# Side-chain chemistry of a minibinder against SarZ

A site that mixes oily side chains with charged ones poses a double problem: a binder must shield the nonpolar surface from water without burying charges that have no partner. The bacterial HTH-type transcriptional regulator SarZ presented such a surface, mostly helical, to a 77-residue minibinder.

Target sequence: MSKVKNPTDEVLLLKNQICFSLYSSMHRLMKIYRPLLAAVGLTYPQYIVMLVLWEEEESTVSGLGDRLQLDSGTLTPLLKRLEQGGLIQRKRNPDDERVVIVSLTKNGKQLREKAKSIPEQIFCLSGIEEKQAIQLKEILDHFAST

Starting binder sequence: SSRRRERLFRKFFALMAGASPKDFFRVLMGFFFFMEENDDDDDEEAEEAFARYLRNYLKRNNIPFDEERFREIFPPQ

Modelled complex:
Amino acid sequence: MSKVKNPTDEVLLLKNQICFSLYSSMHRLMKIYRPLLAAVGLTYPQYIVMLVLWEEEESTVSGLGDRLQLDSGTLTPLLKRLEQGGLIQRKRNPDDERVVIVSLTKNGKQLREKAKSIPEQIFCLSGIEEKQAIQLKEILDHFAST
Amino acid sequence: SSRRRERLFRKFFALMAGASPKDFFRVLMGFFFFMEENDDDDDEEAEEAFARYLRNYLKRNNIPFDEERFREIFPPQ
Repeated sequence: MSKVKNPTDEVLLLKNQICFSLYSSMHRLMKIYRPLLAAVGLTYPQYIVMLVLWEEEESTVSGLGDRLQLDSGTLTPLLKRLEQGGLIQRKRNPDDERVVIVSLTKNGKQLREKAKSIPEQIFCLSGIEEKQAIQLKEILDHFAST
Repeated sequence: SSRRRERLFRKFFALMAGASPKDFFRVLMGFFFFMEENDDDDDEEAEEAFARYLRNYLKRNNIPFDEERFREIFPPQ
């Protein structure tokens, strides 16, 4: 008897294919990012932390966690390495020592200028046209918001 | 290496395929953070480190998982 798929099985396979497409896309994106970010001394997780701080200059560990949807246990090693690299500093809020303030150093602010070309280079290397990239981002943002 | 990343992804997927979409994507992001922060080319040490990272991540974030299934996917050394 041949292996016949019913409609429910096809729906489940399509759902898995979308998930694998997201994985494959992220994997490729990390490969493209890696040499560009290495040239400015960052890993991708460090880069997205820096993106938030380039917008805000100062945040808290919990604030970064909310923006990045990461727990403090994941963030703390990233922040420690960024601090050791001289790009940020961490200090406790004098009014509430449970709050850790994260701010850019002079070197962290200056690194923004070296990183300005990275988004365009990623875009060019991806082979995705600008109009399609905008549409894709809108779809993914909608998907992630709910 | 990409072969190691693909192998570890398959193990991640085997564990997390039954999770809610929200939990699946939370842990997927953790997987990629681990891959980018750990530049270790030793396959056996990388798998053990990933298993330890993943278990701690799941527990810290209160994401349910099957302990017996976890041990089948990441057998103790």

All structures and binding outcomes here were computed, not measured. Each variant was made from, and compared with, the baseline, meaning the best design up to that point. Mutations always refer to the binder.

## F9E/F33Y/E36R

Carrying F9E/F33Y/E36R, the design was predicted to bind more weakly than the starting baseline. The mutations put a charge in place of a ring in helix 1, and added a hydroxyl and reversed a charge in helix 2. Neither design could be placed reliably on SarZ, so contacts could not explain the loss.

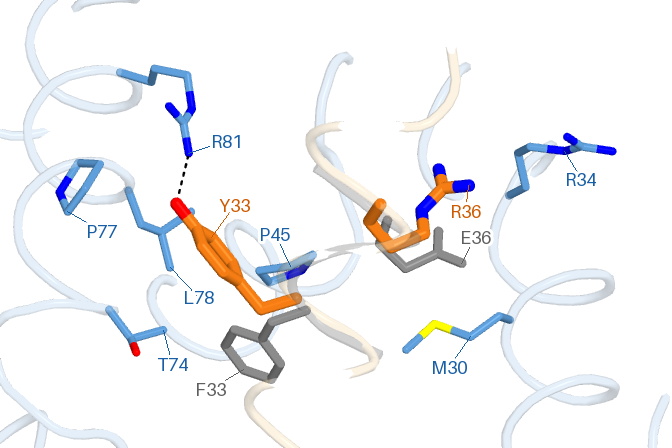
F33Y/E36R near SarZ Met30, Arg34, Pro45 and Leu78, with old side chains gray, new ones orange and target residues blue. Here and below, any dashes link polar atoms that lie close in one sampled model; some don't hold up in repeat predictions, and the text doesn't count them.

## F25L/E37N

For F25L/E37N, the computed result was a loss relative to the baseline. Helix 2 exchanged an aromatic ring for a smaller branched side chain, and an acid for a shorter neutral amide. The binding geometry remained uncertain, and neither mutation could be blamed individually.

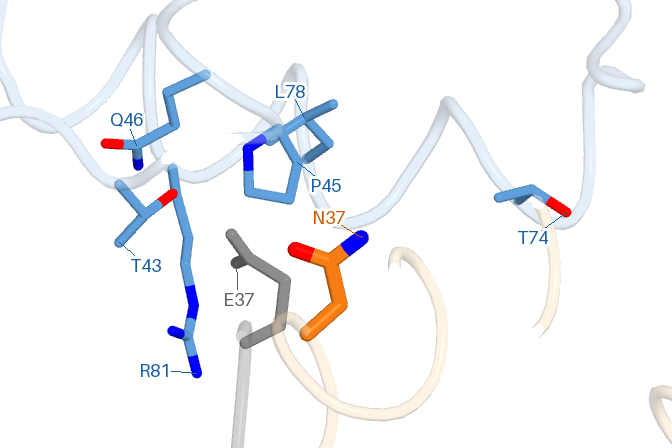
E37N beside SarZ Thr43, Leu78 and Arg81.

## F13H/E37L

Set against the baseline, F13H/E37L was inferior in modelled binding. It made a position in helix 1 more polar and one in helix 2 nonpolar. Again there was no dependable complex to interpret, and the starting design stayed.

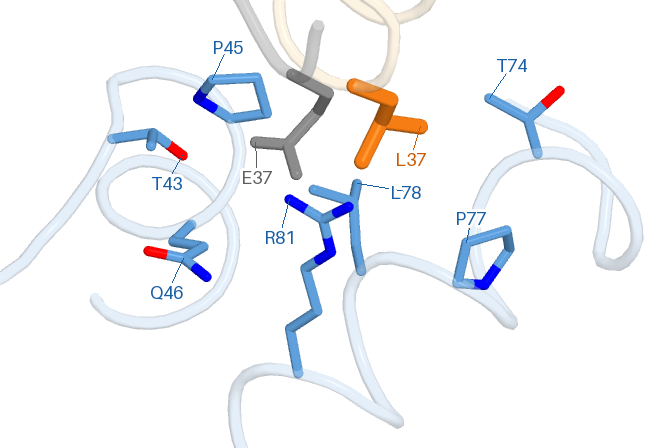
E37L with SarZ Thr43, Pro45 and Arg81.

## P21L/Y53F

With P21L/Y53F, the binder was predicted to be stronger than the baseline, and it now took a well-defined position on SarZ. Leu21, in helix 2, nestled against the target's Ile18 and Phe143, while Phe53, in helix 3, made no lasting target contact.

Leucine suits such a nonpolar patch and, unlike proline, has a backbone NH available for hydrogen bonding. That made P21L a plausible contributor, although Y53F could have acted through the binder's fold. Both mutations were carried forward.

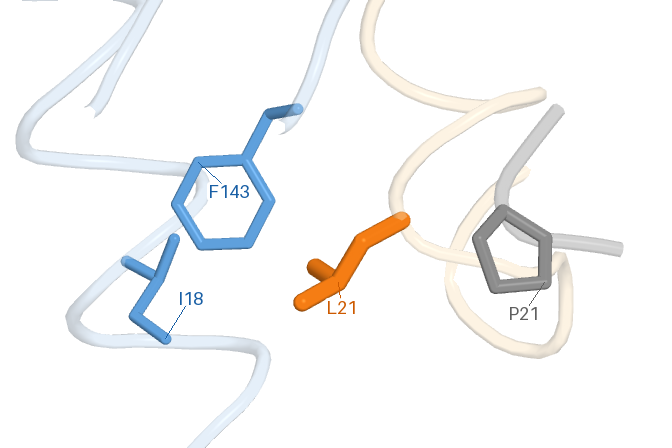
P21L next to SarZ Ile18 and Phe143.

## F32M/F33H

Modelling F32M/F33H gave a large loss in binding relative to the new baseline. In helix 2, Phe32 had lain against SarZ Tyr23, Met26, His27 and Met30, and Phe33 against Pro45, Ile48, Leu70 and Leu78. The variant had no reliable placement. Flexible methionine and polar histidine were probably poor substitutes for rigid, oily rings on these largely nonpolar patches.

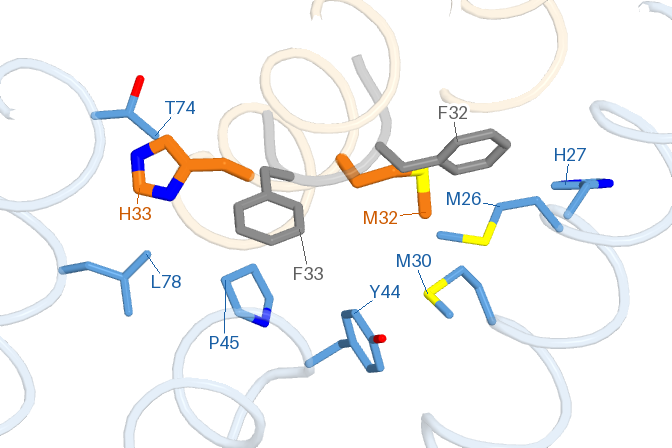
F32M/F33H among SarZ Met26, His27, Met30, Pro45 and Leu78.

## F25H/F33E

Compared with the baseline, F25H/F33E was far inferior in predicted binding, and its orientation was unresolved. Phe25 had touched the target's Leu22, while Phe33 had occupied the patch around Leu70 and Leu78. Stripping water from a carboxylate is costly, so glutamate at position 33 was a likely liability, though its effect was not separated from that of F25H.

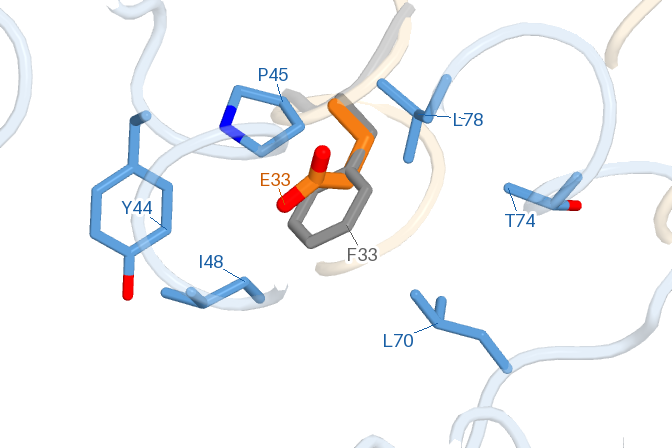
F33E laid onto the earlier design's pose, near SarZ Pro45, Ile48, Leu70 and Leu78.

## F32R/F33Y

Carrying F32R/F33Y, the binder was expected to be much weaker than the baseline. No trustworthy complex emerged. Arginine would have brought charge to where Phe32 met the target's methionines, and tyrosine a hydroxyl to where Phe33 met its leucines. Even that small addition can be costly without room or a hydrogen-bond partner, so either mutation could have contributed.

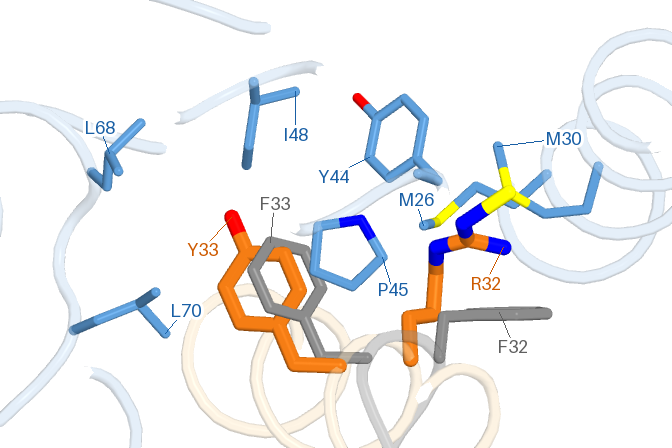
F32R/F33Y with SarZ Met26, Met30, Ile48 and Leu70.

## F9W/E37Y

The predicted result for F9W/E37Y was a steep loss of binding. Phe9, in helix 1, had rested on SarZ Tyr23. Glu37, in helix 2, had hydrogen-bonded to the target's Thr43, touched Leu78 and formed a salt bridge with Arg81. Both replacements added bulk, and tyrosine removed the charge, which may explain why the variant could not be positioned with confidence.

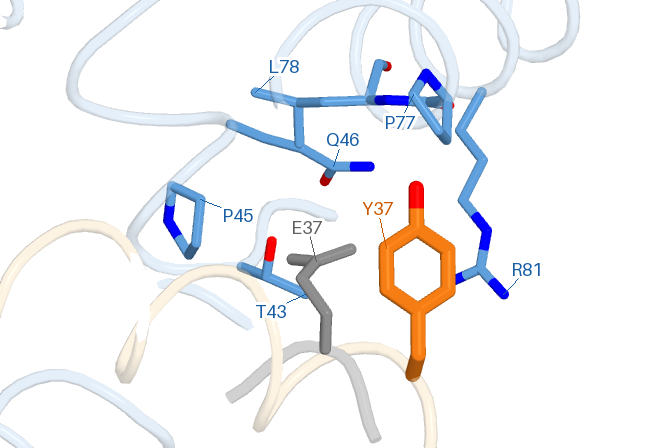
E37Y near SarZ Thr43, Leu78 and Arg81.

## F24L/E36S/E37D

Against the baseline, F24L/E36S/E37D proved far inferior in computed binding and lacked a settled geometry. Along helix 2, Phe24 had contacted SarZ Cys19, and Glu36 had lain across the target's Met30 and Pro45 while pairing with Arg34. Serine could not supply that charge. Aspartate at position 37 kept its charge but, being one carbon shorter, may have reached Thr43 and Arg81 less well.

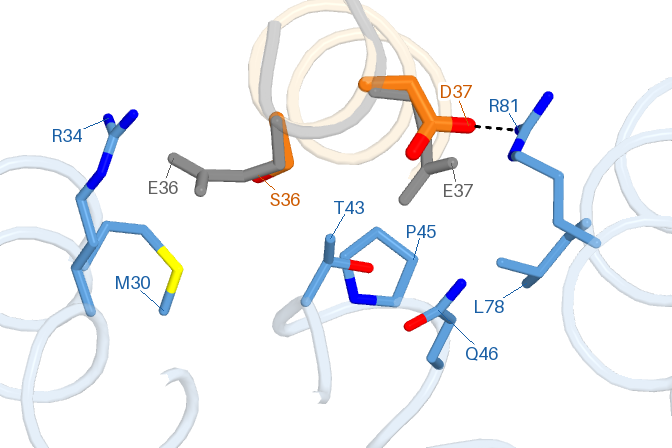
E36S/E37D beside SarZ Met30, Arg34, Thr43 and Arg81.

## S2D/R5Y

With S2D/R5Y, the binder was predicted to be much stronger than the baseline. In helix 1, Ser2 had made no persistent target contact, and Arg5 had sat near the like charge of SarZ Arg34. Now Asp2 formed a salt bridge with the target's Lys31 and touched and hydrogen-bonded to His27, against which Tyr5 also leaned. Relief of repulsion and the new contacts probably both helped, and the pair joined the baseline.

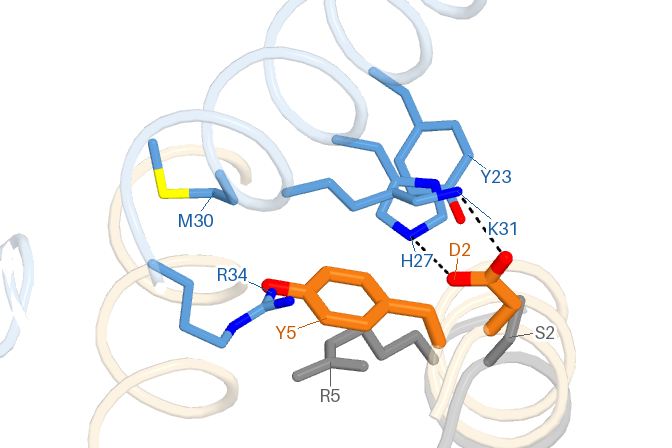
S2D/R5Y with SarZ His27, Lys31 and Arg34.

## L21M/M29I

For L21M/M29I, modelled binding came out about level with the baseline. Met21 kept leucine's contacts with SarZ Ile18 and Phe143 and added Cys19, suggesting that this patch accepted either nonpolar chain. Ile29, in helix 2, gave up a glancing contact with the target's Met26, and the binder's Ala17 lost its backbone hydrogen bond to Lys15. Neither mutation was retained.

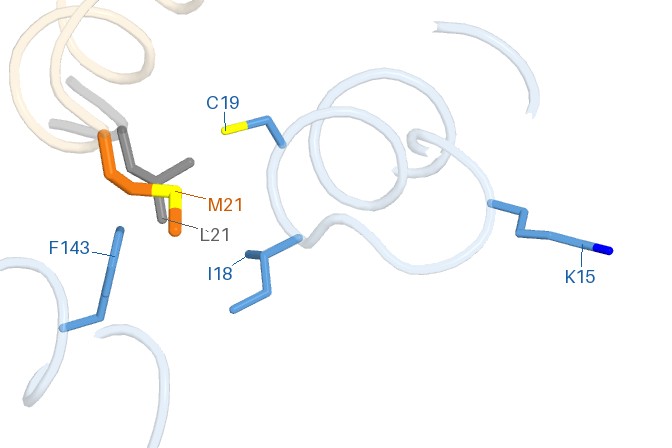
L21M near SarZ Ile18, Cys19 and Phe143.

## A19V/E37K

Set beside the baseline, A19V/E37K was far inferior in predicted binding, with no dependable placement. Ala19, in a loop, had hydrogen-bonded through its backbone to SarZ Lys15, an arrangement that branched valine might have disturbed. Lysine at position 37 would have faced the target's Arg81 with a like charge, plausibly turning attraction into repulsion.

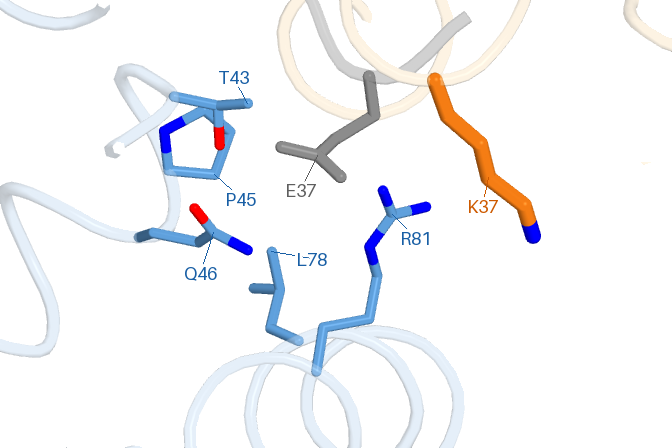
E37K alongside SarZ Thr43, Pro45 and Arg81.

## R10Q/F25A/D40E

Carrying R10Q/F25A/D40E, the design was predicted to bind more strongly and became the baseline. Position 10 in helix 1 and position 40 in a loop had no stable target contact before or after. Phe25 had touched SarZ Leu22 and Phe143, whereas Ala25 reached only Phe143.

Nearby, the binder's Lys22 gained contact with the target's Thr146 and a hydrogen bond to its backbone. Removing the ring may have let helix 2 settle differently, but no variant isolated that change.

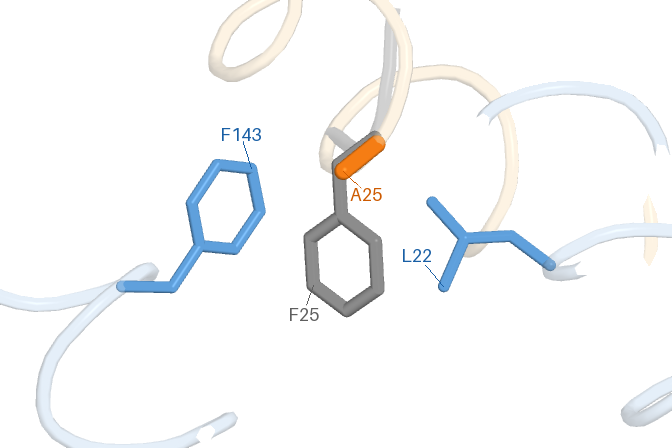
F25A next to SarZ Leu22 and Phe143.

## F31M/D39Q/D42S

The computed outcome for F31M/D39Q/D42S was a loss of binding relative to the baseline. Phe31, in helix 2, had pressed against SarZ Tyr23, which Met31 only grazed. In the loop, Gln39 lost aspartate's faint contact with the target's Arg81, and position 42 stayed unengaged. Although the binder's Asp2 gained packing against His27, losing the ring-to-ring contact or the negative charges may have outweighed it.

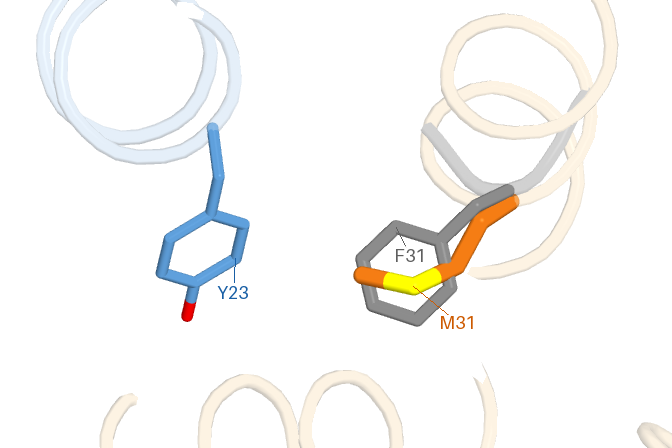
F31M beside SarZ Tyr23.

## K22R/D39Q

Compared with the baseline, K22R/D39Q was essentially indistinguishable in predicted binding and was not adopted. Arg22 preserved the hydrogen bond to the backbone of SarZ Thr146, though not lysine's packing there. Gln39 again lost the marginal contact with Arg81, which suggested that D39Q alone had not caused the previous variant's decline.

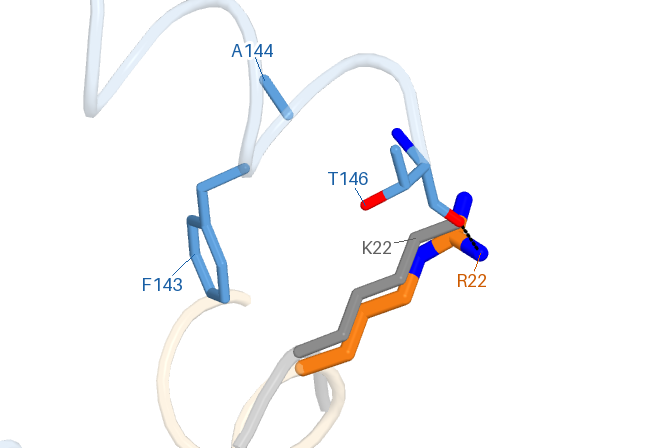
K22R near SarZ Phe143, Ala144 and Thr146.

## L8A/N56G/E67D

With L8A/N56G/E67D, the design was expected to bind about as well as the baseline, which stayed in place. These positions, in helices 1, 3 and 4, made no sustained contact with SarZ in either design, probably explaining their tolerance.

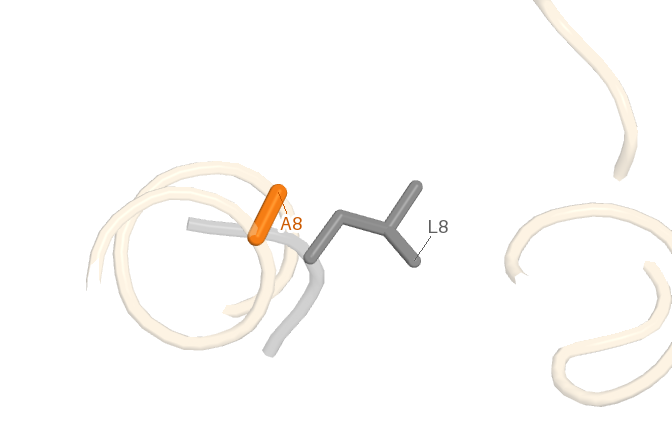
L8A, with no target residue close enough to be drawn.

## Y5F/F13H/E36A

Modelling Y5F/F13H/E36A returned a large loss in binding. Phe5 still met SarZ His27 and added Tyr23, and the binder's Leu28 gained contact with Met26. However, Phe13 had covered the target's Asn16 and Phe20, whereas His13 merely brushed Asn16 and Cys19. Ala36 retained Pro45 but lost Met30 and the salt bridge to Arg34. The losses at positions 13 and 36 seemed the likelier causes, in unknown proportion.

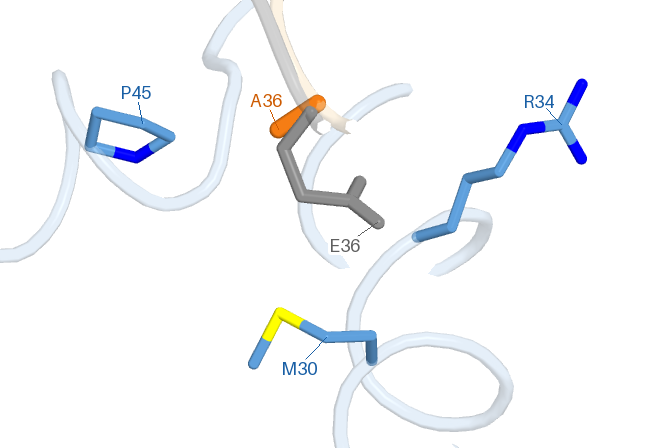
E36A with SarZ Met30, Arg34 and Pro45.

## S2D/R5Y/R10Q/P21L/F25A/D40E/Y53F

The best design overall combined P21L/Y53F, S2D/R5Y and R10Q/F25A/D40E. It was predicted to bind far better than the start, through a confidently modelled interface.

Final binder sequence: SDRRYERLFQKFFALMAGASLKDFARVLMGFFFFMEENDEDDDEEAEEAFARFLRNYLKRNNIPFDEERFREIFPPQ

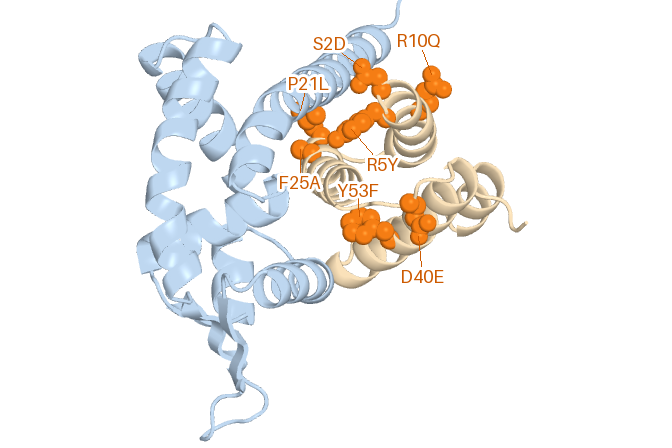
The whole final complex, with SarZ pale blue, the binder pale orange and side chains that differ from the start as orange spheres.

## What SarZ wanted from a binder

The predictions favored an aromatic center, with the binder's Phe32 on the patch around Met26 and Met30, and Phe33 among Pro45, Leu70 and Leu78. Binder residues Phe9, Phe13, Phe24, Leu28 and Phe31 extended that cover along the target helix from Asn16 to Tyr23. Near SarZ Phe143, leucine or methionine suited position 21, and alanine sufficed at 25.

Around this center, the models favored acids facing the target's basic residues: Asp2 with Lys31, Glu36 with Arg34 and Glu37 with Arg81. They also favored an uncharged ring at position 5 against His27, and accepted lysine or arginine at 22 as a hydrogen-bond donor to Thr146. The backbone of Ala17 and Ala19 engaged SarZ Lys15, while Tyr57, Arg60 and Asn61 in helix 3, which were never varied, met the target around Asp71 and Thr74.

Predicted binding fell in variants that placed polar or charged groups at positions 13, 32 or 33, replaced Phe9 or Phe31, or shortened, neutralized or reversed the glutamates at 36 and 37. Because mutations came in groups, these preferences were inferences, but together they favored keeping the central rings nonpolar and matching the surrounding charges with side chains long enough to reach them.